The site on this CHRD domain-containing protein posed a mixed chemical problem: a binder had to cover a patch of valine, alanine and isoleucine side chains while satisfying the exposed backbone, serines and histidines around it, with charged residues at the rim. All structures and binding outcomes here were computed predictions, and none was measured experimentally.

Target sequence: MHKNFLLLPLLALLLAFTACEKEEYTISEPESQSFKTNDLAKAHKTKDRYVADLMSLNNSGVMGQAILTLEDGMLTVHIEASGMVPNVAHAQHIHGHTDSPRASVCPPPAADTNDDGMISVAEGVPFYGGILLALTPFPVADADGNIDYTNTFEYTGDLGQLQKRVIVLHGGNFDGEFIPSLPVACGKISVKK

Starting minibinder, 63 residues: MPLSFKERRKRLQERLDELYDAAMKIAMEAGDDELREQAEELSKEIIDLFQKYSDLEAERERR

This is the structural model for those sequences.
């Protein structure tokens, strides 16, 4: 909550003067004892923020950004995107690998293994993983192809470390047909301060 | 005409993509919350199958 980080302590005097410098030369930790998980750092982590820059997949032209806020076990997801097929609902999910510690990544162009110009969900899954959270209700893009979505969800253990996850937006035109499942944008979630 | 392993794998992926797309259409067009939630759960299970298949392939390649 407060922005005053106690005046940014030095390592010199852990407890002495402004008290904010007492972590400098403690020997309480092996070599990394300069600082415990002091209340200063923890106090500023009561609300965690994340960002994902949504980059086009499958030549969709979709671009956007997601802002995620985790506070008190609740995850608020805000997504703005453009270039969506207008006037239809678009599915959107948080994806991740839960059977291993590996982080999800967005599919590279080489993921189009059948060279048909499309990275299908089946071709994308090895990179972004399964669905961890459906970001419902799925937004309907407006007449200009824009979405502006916000909703709040319970933070579950399956989501784990959000910086290991990606967001995928779906629904695009391919060969003259709207394909609701077509991945049209992907963004890796990273920590934001 | 017999299909190679690579061609059979590609066809399997295409069928799984079609099944996933059908489940998503149901979820997006559902008129009530219960049907929508069931279709979303089905979509998740289909994706989980893709994940398991992909993991088994990666493990086999390391042999």
């Amino acid at each position: 909550m407060h922005k005053n980080f106690l005046l940014l302590p030095l390592l010199a005097l852990l407890l002495a003067f402004t008290a904010c410098e007492k972590e400098e030369y403690t020997i309480s930790e092996p070599e990394s004892q300069s600082f415990k998980t002091n209340d200063l750092a923890k106090a500023h982590k009561t609300k965690d923020r994340y960002v994902a820059d949504l980059m086009s997949l499958n030549n969709s032209g979709v671009m956007g950004q997601a802002i995620l806020t985790l506070e008190d076990g609740m995850l608020t997801v805000h997504i703005e995107a453009s270039g969506m097929v207008p006037n239809v609902a678009h599915a959107q999910h948080i994806h991740g690998h839960t059977d291993s510690p590996r982080a999800s990544v967005c599919p590279p162009p080489a993921a189009d293994t059948n060279d048909d110009g499309m990275i299908s969900v089946a071709e994308g899954v090895p990179f972004y993983g399964g669905i961890l959270l459906a970001l419902t209700p799925f937004p309907v893009a407006d007449a200009d192809g824009n979405i502006d979505y916000t909703n709040t969800f319970e933070y579950t253990g399956d989501l784990g470390q959000l910086q290991k996850r990606v967001i995928v937006l779906h629904g695009g035109n391919f060969d003259g047909e709207f394909i609701p499942s077509l991945p049209v944008a992907c963004g890796k979630i990273s920590v934001k301060k | 005409m017999p299909l190679s392993f690579k061609e059979r794998r590609k066809r399997l992926q295409e069928r799984l993509d079609e099944l996933y797309d059908a489940a998503m259409k149901i979820a997006m067009e559902a008129g009530d919350d219960e049907l929508r939630e069931q279709a979303e759960e089905l979509s998740k299970e289909i994706i989980d199958l893709f994940q398991k298949y992909s993991d088994l392939e990666a493990e086999r390649e390391r042999r």

The binder met the target with two helices. The first carried Asp17, Tyr20, Asp21, Met24 and Met28, and the second carried Glu40, Lys44, Ile47, Phe50, Gln51 and Asp55. This design was the first running best.

The first candidate swapped aspartate 17 to histidine and methionine 24 to threonine, and the calculation disfavored it. Asp17 had hydrogen bonded to the target's Ser120 and the backbone of Val121 and Ala122, while Met24 had rested against target His170 and Ser181. No reliable binding mode emerged, and either swap could have been responsible.

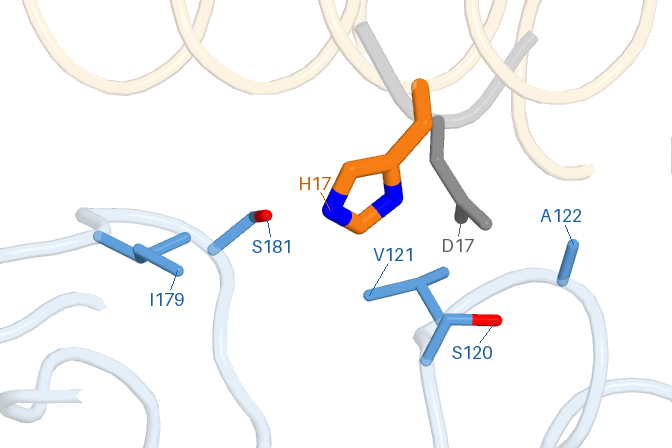
Aspartate 17 to histidine near target Ser120, Val121 and Ala122, with the old side chain gray, the new one orange and target residues blue. Dashes in these pictures mark polar contacts in a single prediction; a bond that most other predictions lack is treated as absent in the text.

Swapping glutamate 40 to aspartate and lysine 44 to arginine made little difference, and the running best stood. The shorter Asp40 only grazed target Phe138, which Glu40 had leaned on. Arg44 lay against target Ile131 in place of lysine's hydrogen bond to that residue's backbone.

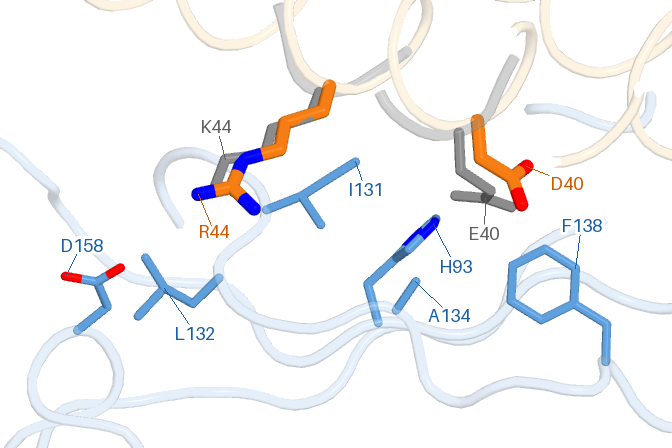
Glutamate 40 to aspartate and lysine 44 to arginine, with target His93, Ile131 and Phe138.

Glutamate 40 to lysine, alone, came out about even and was not kept. Lys40 left target Phe138 and just brushed Thr136. The binder shifted, its Gln51 reaching target Gly129 as its Met24 left target His170 and Ser181. A negative charge at position 40 seemed dispensable in this design.

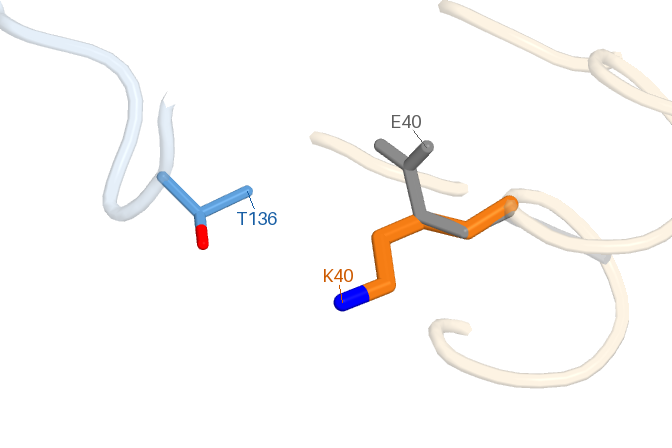
Glutamate 40 to lysine beside target Thr136, with the old binder laid onto the new pose.

The next candidate, glutamate 40 to isoleucine with lysine 44 to methionine, was disfavored. It could not be placed with confidence on the target. Methionine cannot donate lysine's hydrogen bond to the backbone of target Ile131, but the arginine variant had lost that bond harmlessly, so its loss alone was not an explanation.

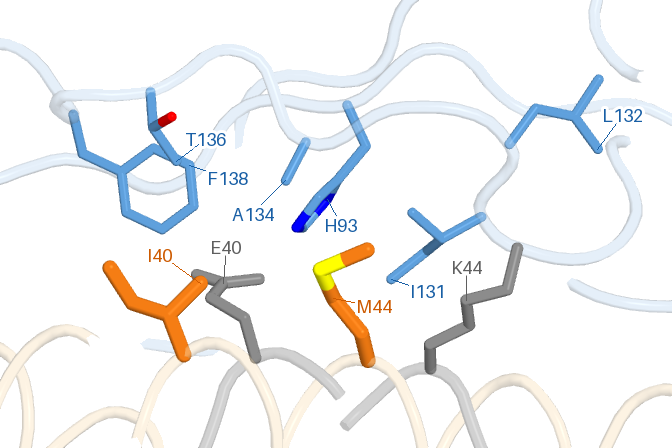
Glutamate 40 to isoleucine and lysine 44 to methionine, with target Ile131, Ala134 and Phe138.

The calculation was indifferent to aspartate 21 to glutamate, which was set aside. Glu21 still hydrogen bonded to the side chain and backbone of target Ser181, though it no longer nestled against that residue. A carboxylate of either length apparently suited this loop.

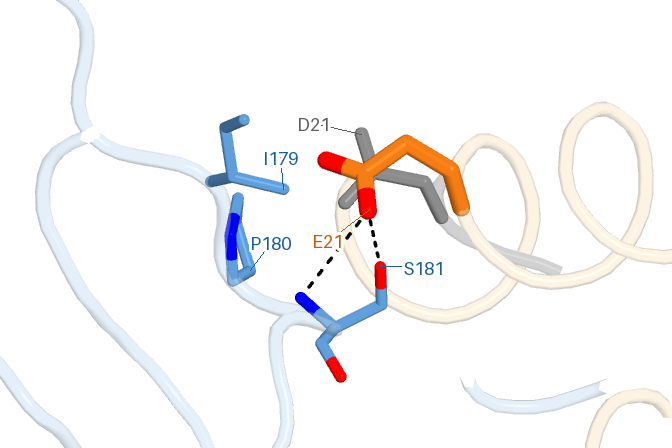
Aspartate 21 to glutamate, with target Ile179, Pro180 and Ser181.

Glutamine 13 to glutamate, paired with lysine 44 to arginine, finished level with the running best and did not replace it. Glu13 kept glutamine's contact with target Ala122 but put a negative charge near target Glu123. Arg44 again lay against target Ile131. Any repulsion between the acids appeared to matter little.

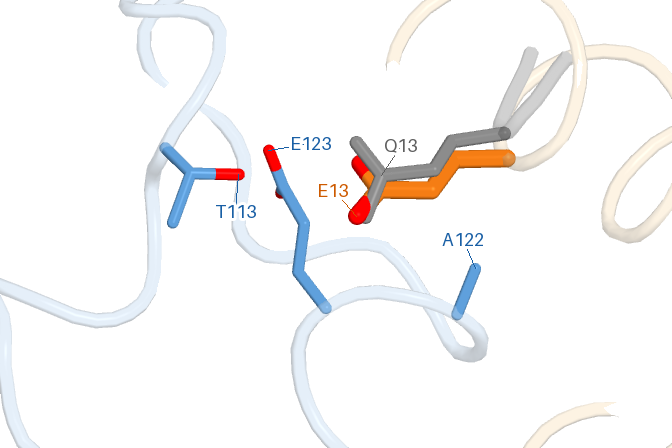
Glutamine 13 to glutamate, with target Thr113, Ala122 and Glu123.

Methionine 28 to tryptophan and glutamate 40 to phenylalanine were disfavored together. Met28 had touched target Ala89 and His90, and Glu40 had touched target Phe138. The rings may have been hard to accommodate, but the modelled complex was too uncertain to show how.

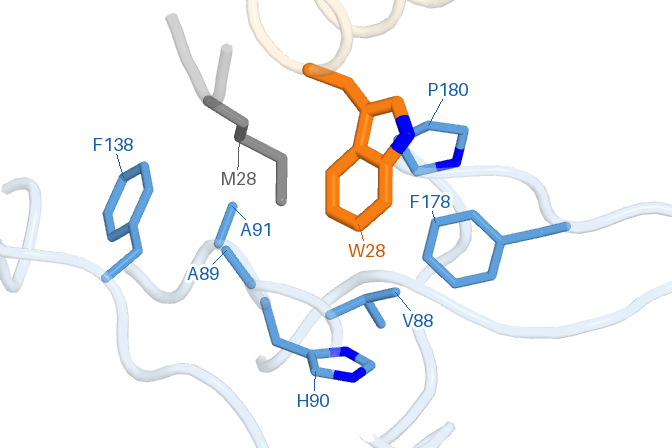
Methionine 28 to tryptophan, with target Ala89, His90, Phe178 and Pro180.

A candidate combining aspartate 17 to leucine with aspartate 55 to histidine was disfavored by the calculation. No dependable pose was found. Leucine cannot accept the hydrogen bonds that Asp17 made around target Ser120, and histidine cannot replace the salt bridge from Asp55 to target Arg102, so both were plausible causes.

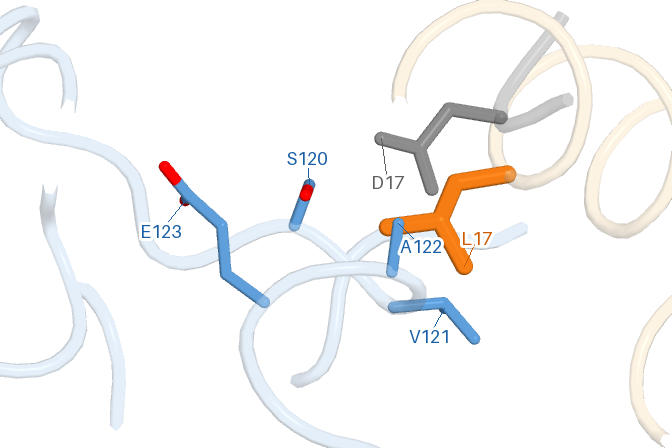
Aspartate 17 to leucine near target Ser120, Val121 and Ala122, with the variant laid onto the earlier design's pose.

With methionine 24 to tyrosine and lysine 44 to phenylalanine, the binder was disfavored. Flexible chains that had reached target His170, Ser181 and Ile131 became bulky rings, and the binder's placement became uncertain. Crowding was one possible reason, though neither swap was tested alone.

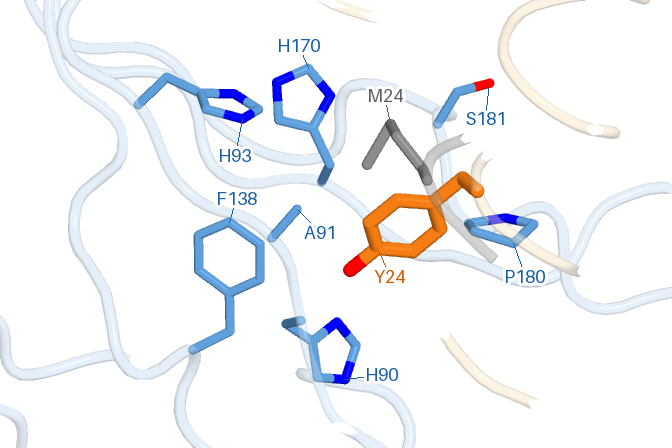
Methionine 24 to tyrosine, with target His93, His170 and Ser181.

The single swap of aspartate 55 to isoleucine was disfavored. Asp55 had formed a salt bridge with target Arg102 while sitting near the like charge of target Asp99. Isoleucine left no convincing complex, suggesting that an acid suited this charged rim better than a hydrocarbon did, despite the nearby repulsion.

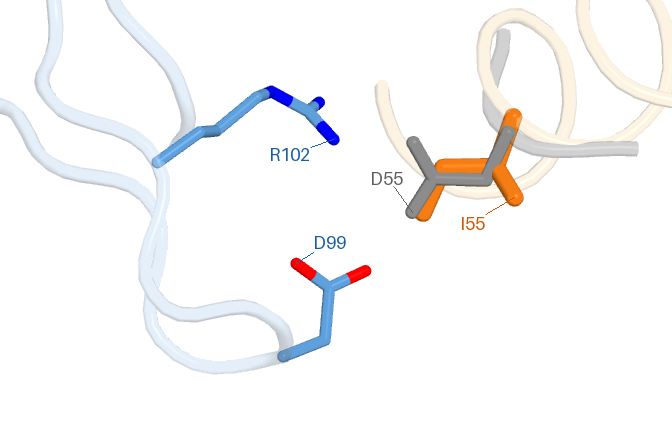
Aspartate 55 to isoleucine near target Asp99 and Arg102, with the variant laid onto the earlier design's pose.

Tyrosine 20 to phenylalanine was favored by the calculation, and this candidate became the running best. The ring kept its contacts with target Val121 and Ser181 and added Ile131, probably because it fitted these largely nonpolar surroundings better without a hydroxyl. Elsewhere on the binder, Leu16 reached target Ala122, Met28 traded target His90 for Pro180, and Lys44 lay against target Ile131 instead of bonding to its backbone.

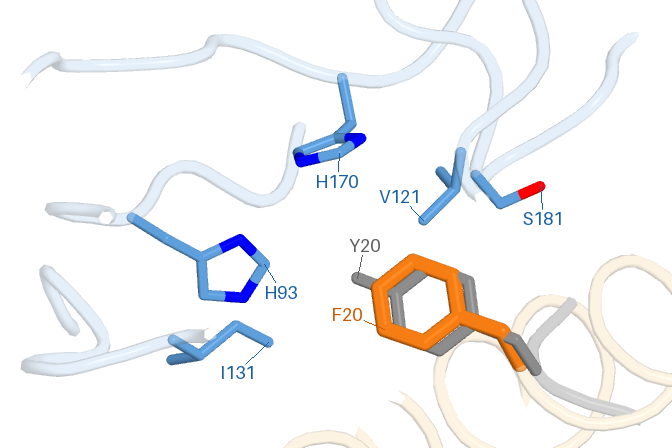
Tyrosine 20 to phenylalanine, with target Val121, Ile131, His170 and Ser181.

On the Phe20 design, glutamate 40 to phenylalanine with lysine 52 to tyrosine was disfavored. Phe40 pressed against target Thr136 and Phe138, which Glu40 now only skimmed, but Tyr52 gave up lysine's salt bridge to target Asp99 and found no lasting partner. Binder Lys44 regained its backbone hydrogen bond, and binder Leu16 left target Ala122. The lost charge pair may have outweighed the added packing.

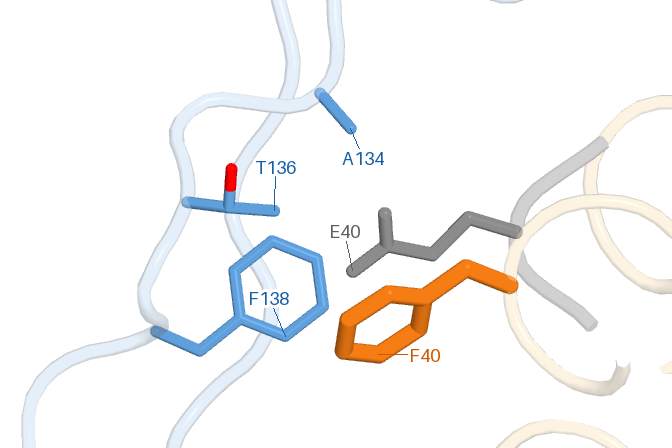
Glutamate 40 to phenylalanine, with target Ala134, Thr136 and Phe138.

Next came glutamate 40 to tryptophan and aspartate 55 to threonine, which the calculation disfavored. Trp40 settled on target Phe138, and Thr55 exchanged the salt bridge with target Arg102 for a hydrogen bond to Asp99. Contacts also fell away along the first helix, including that between binder Phe20 and target Ile131. The result was consistent with a preference for an acid at position 55, although tryptophan could have contributed.

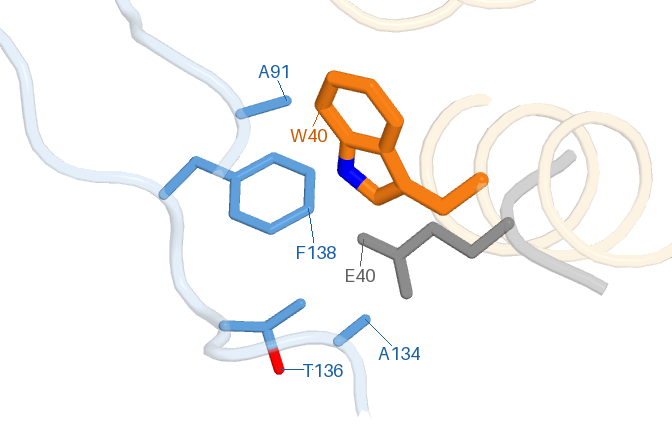
Glutamate 40 to tryptophan, with target Ala91, Thr136 and Phe138.

Phenylalanine 50 to tyrosine was neither favored nor disfavored, and was not carried forward. Both rings covered target Ala122 and Val125, so a hydroxyl seemed tolerable here. Binder Lys44 recovered its bond to the backbone of target Ile131, while binder Lys52 lost its salt bridge to target Asp99.

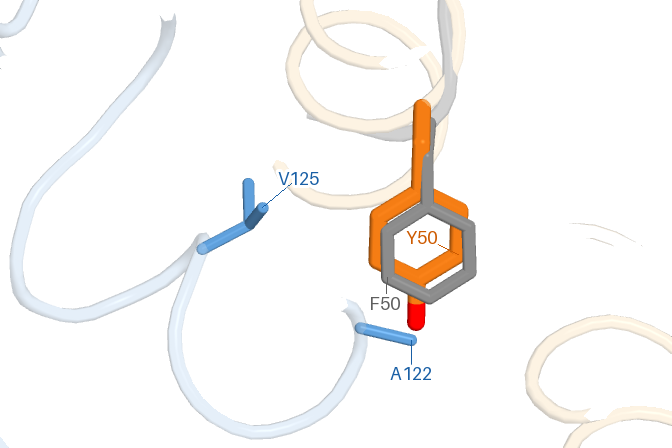
Phenylalanine 50 to tyrosine, with target Ala122 and Val125.

Methionine 24 to glutamate with phenylalanine 50 to methionine was favored, and both swaps entered the running best. Met24 had by then been resting on target Ala91 and Ser181, whereas Glu24 hydrogen bonded to target His93. Met50 kept target Ala122 and reached Val121 instead of Val125. Binder Leu16 lost target Ala122, and binder Gln51 lost target Gly129 and Gly130. The gain might have come from the new polar pairing, methionine's flexible fit, or both.

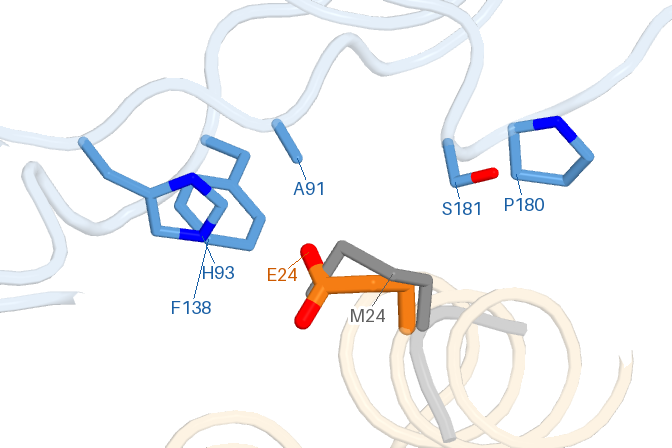
Methionine 24 to glutamate, with target Ala91, His93 and Ser181.

A candidate with methionine 28 to phenylalanine and isoleucine 47 to threonine was favored and became the running best. Phe28 kept target Pro180 and moved from the target's Ala89 to Ala91 stretch onto Val88 and Phe178, a nonpolar surface suited to a ring. Thr47 lost target Val121 but stayed against Val125, Gly130 and Ile131, adding a hydrogen bond to the Ile131 backbone. The binder shifted: its Glu40 took over target His93 from Glu24, its Phe20 reached target His170, and its Asp21 lost the bond to the target's Ser181 backbone. The contributions of the two swaps could not be separated.

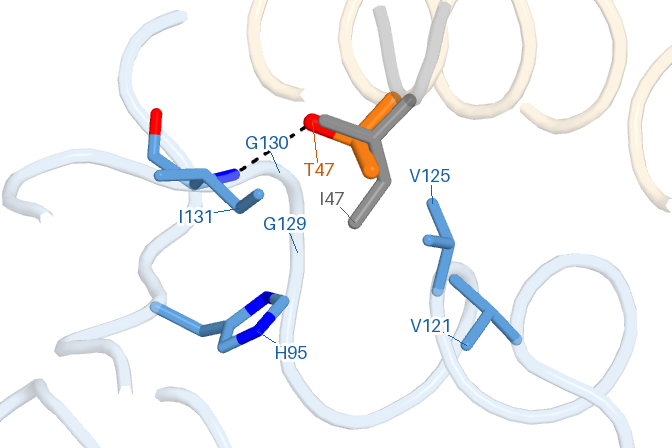
Isoleucine 47 to threonine, with target Val121, Val125, Gly130 and Ile131.

That candidate was the best overall, favored by a large margin over the start and with a confidently predicted interface. It carried Phe20, Glu24, Phe28, Thr47 and Met50.

Final sequence: MPLSFKERRKRLQERLDELFDAAEKIAFEAGDDELREQAEELSKEITDLMQKYSDLEAERERR

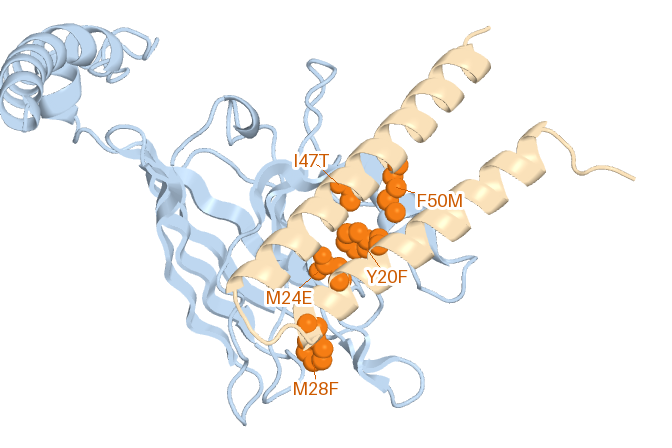
The whole final complex, with the target pale blue, the binder pale orange and side chains that differ from the start as orange spheres.

The predictions favored a binder with a nonpolar center and polar groups around it. The clearest preference, isolated by a single swap, was for phenylalanine over tyrosine at binder position 20, against target Val121 and Ile131. Position 50 took a hydrophobic side chain over target Ala122 and Val125. Methionine there, glutamate at 24, phenylalanine at 28 by target Phe178, and threonine at 47 by the target's Ile131 backbone were each favored only within a pair.

Around that center, the favored designs kept Asp17 for target Ser120 and the adjoining backbone, an acid at 21 for target Ser181, Gln51 (never varied) for target His97, and Asp55 for target Arg102. Position 44 accepted lysine or arginine, and position 40 accepted either charge. The calculation argued most directly against a hydrophobic replacement for Asp55. On the weaker evidence of paired swaps, it also discouraged replacing Asp17 or Lys52, and putting nonpolar or aromatic side chains at 40 or 44, even where a ring added contact with the target.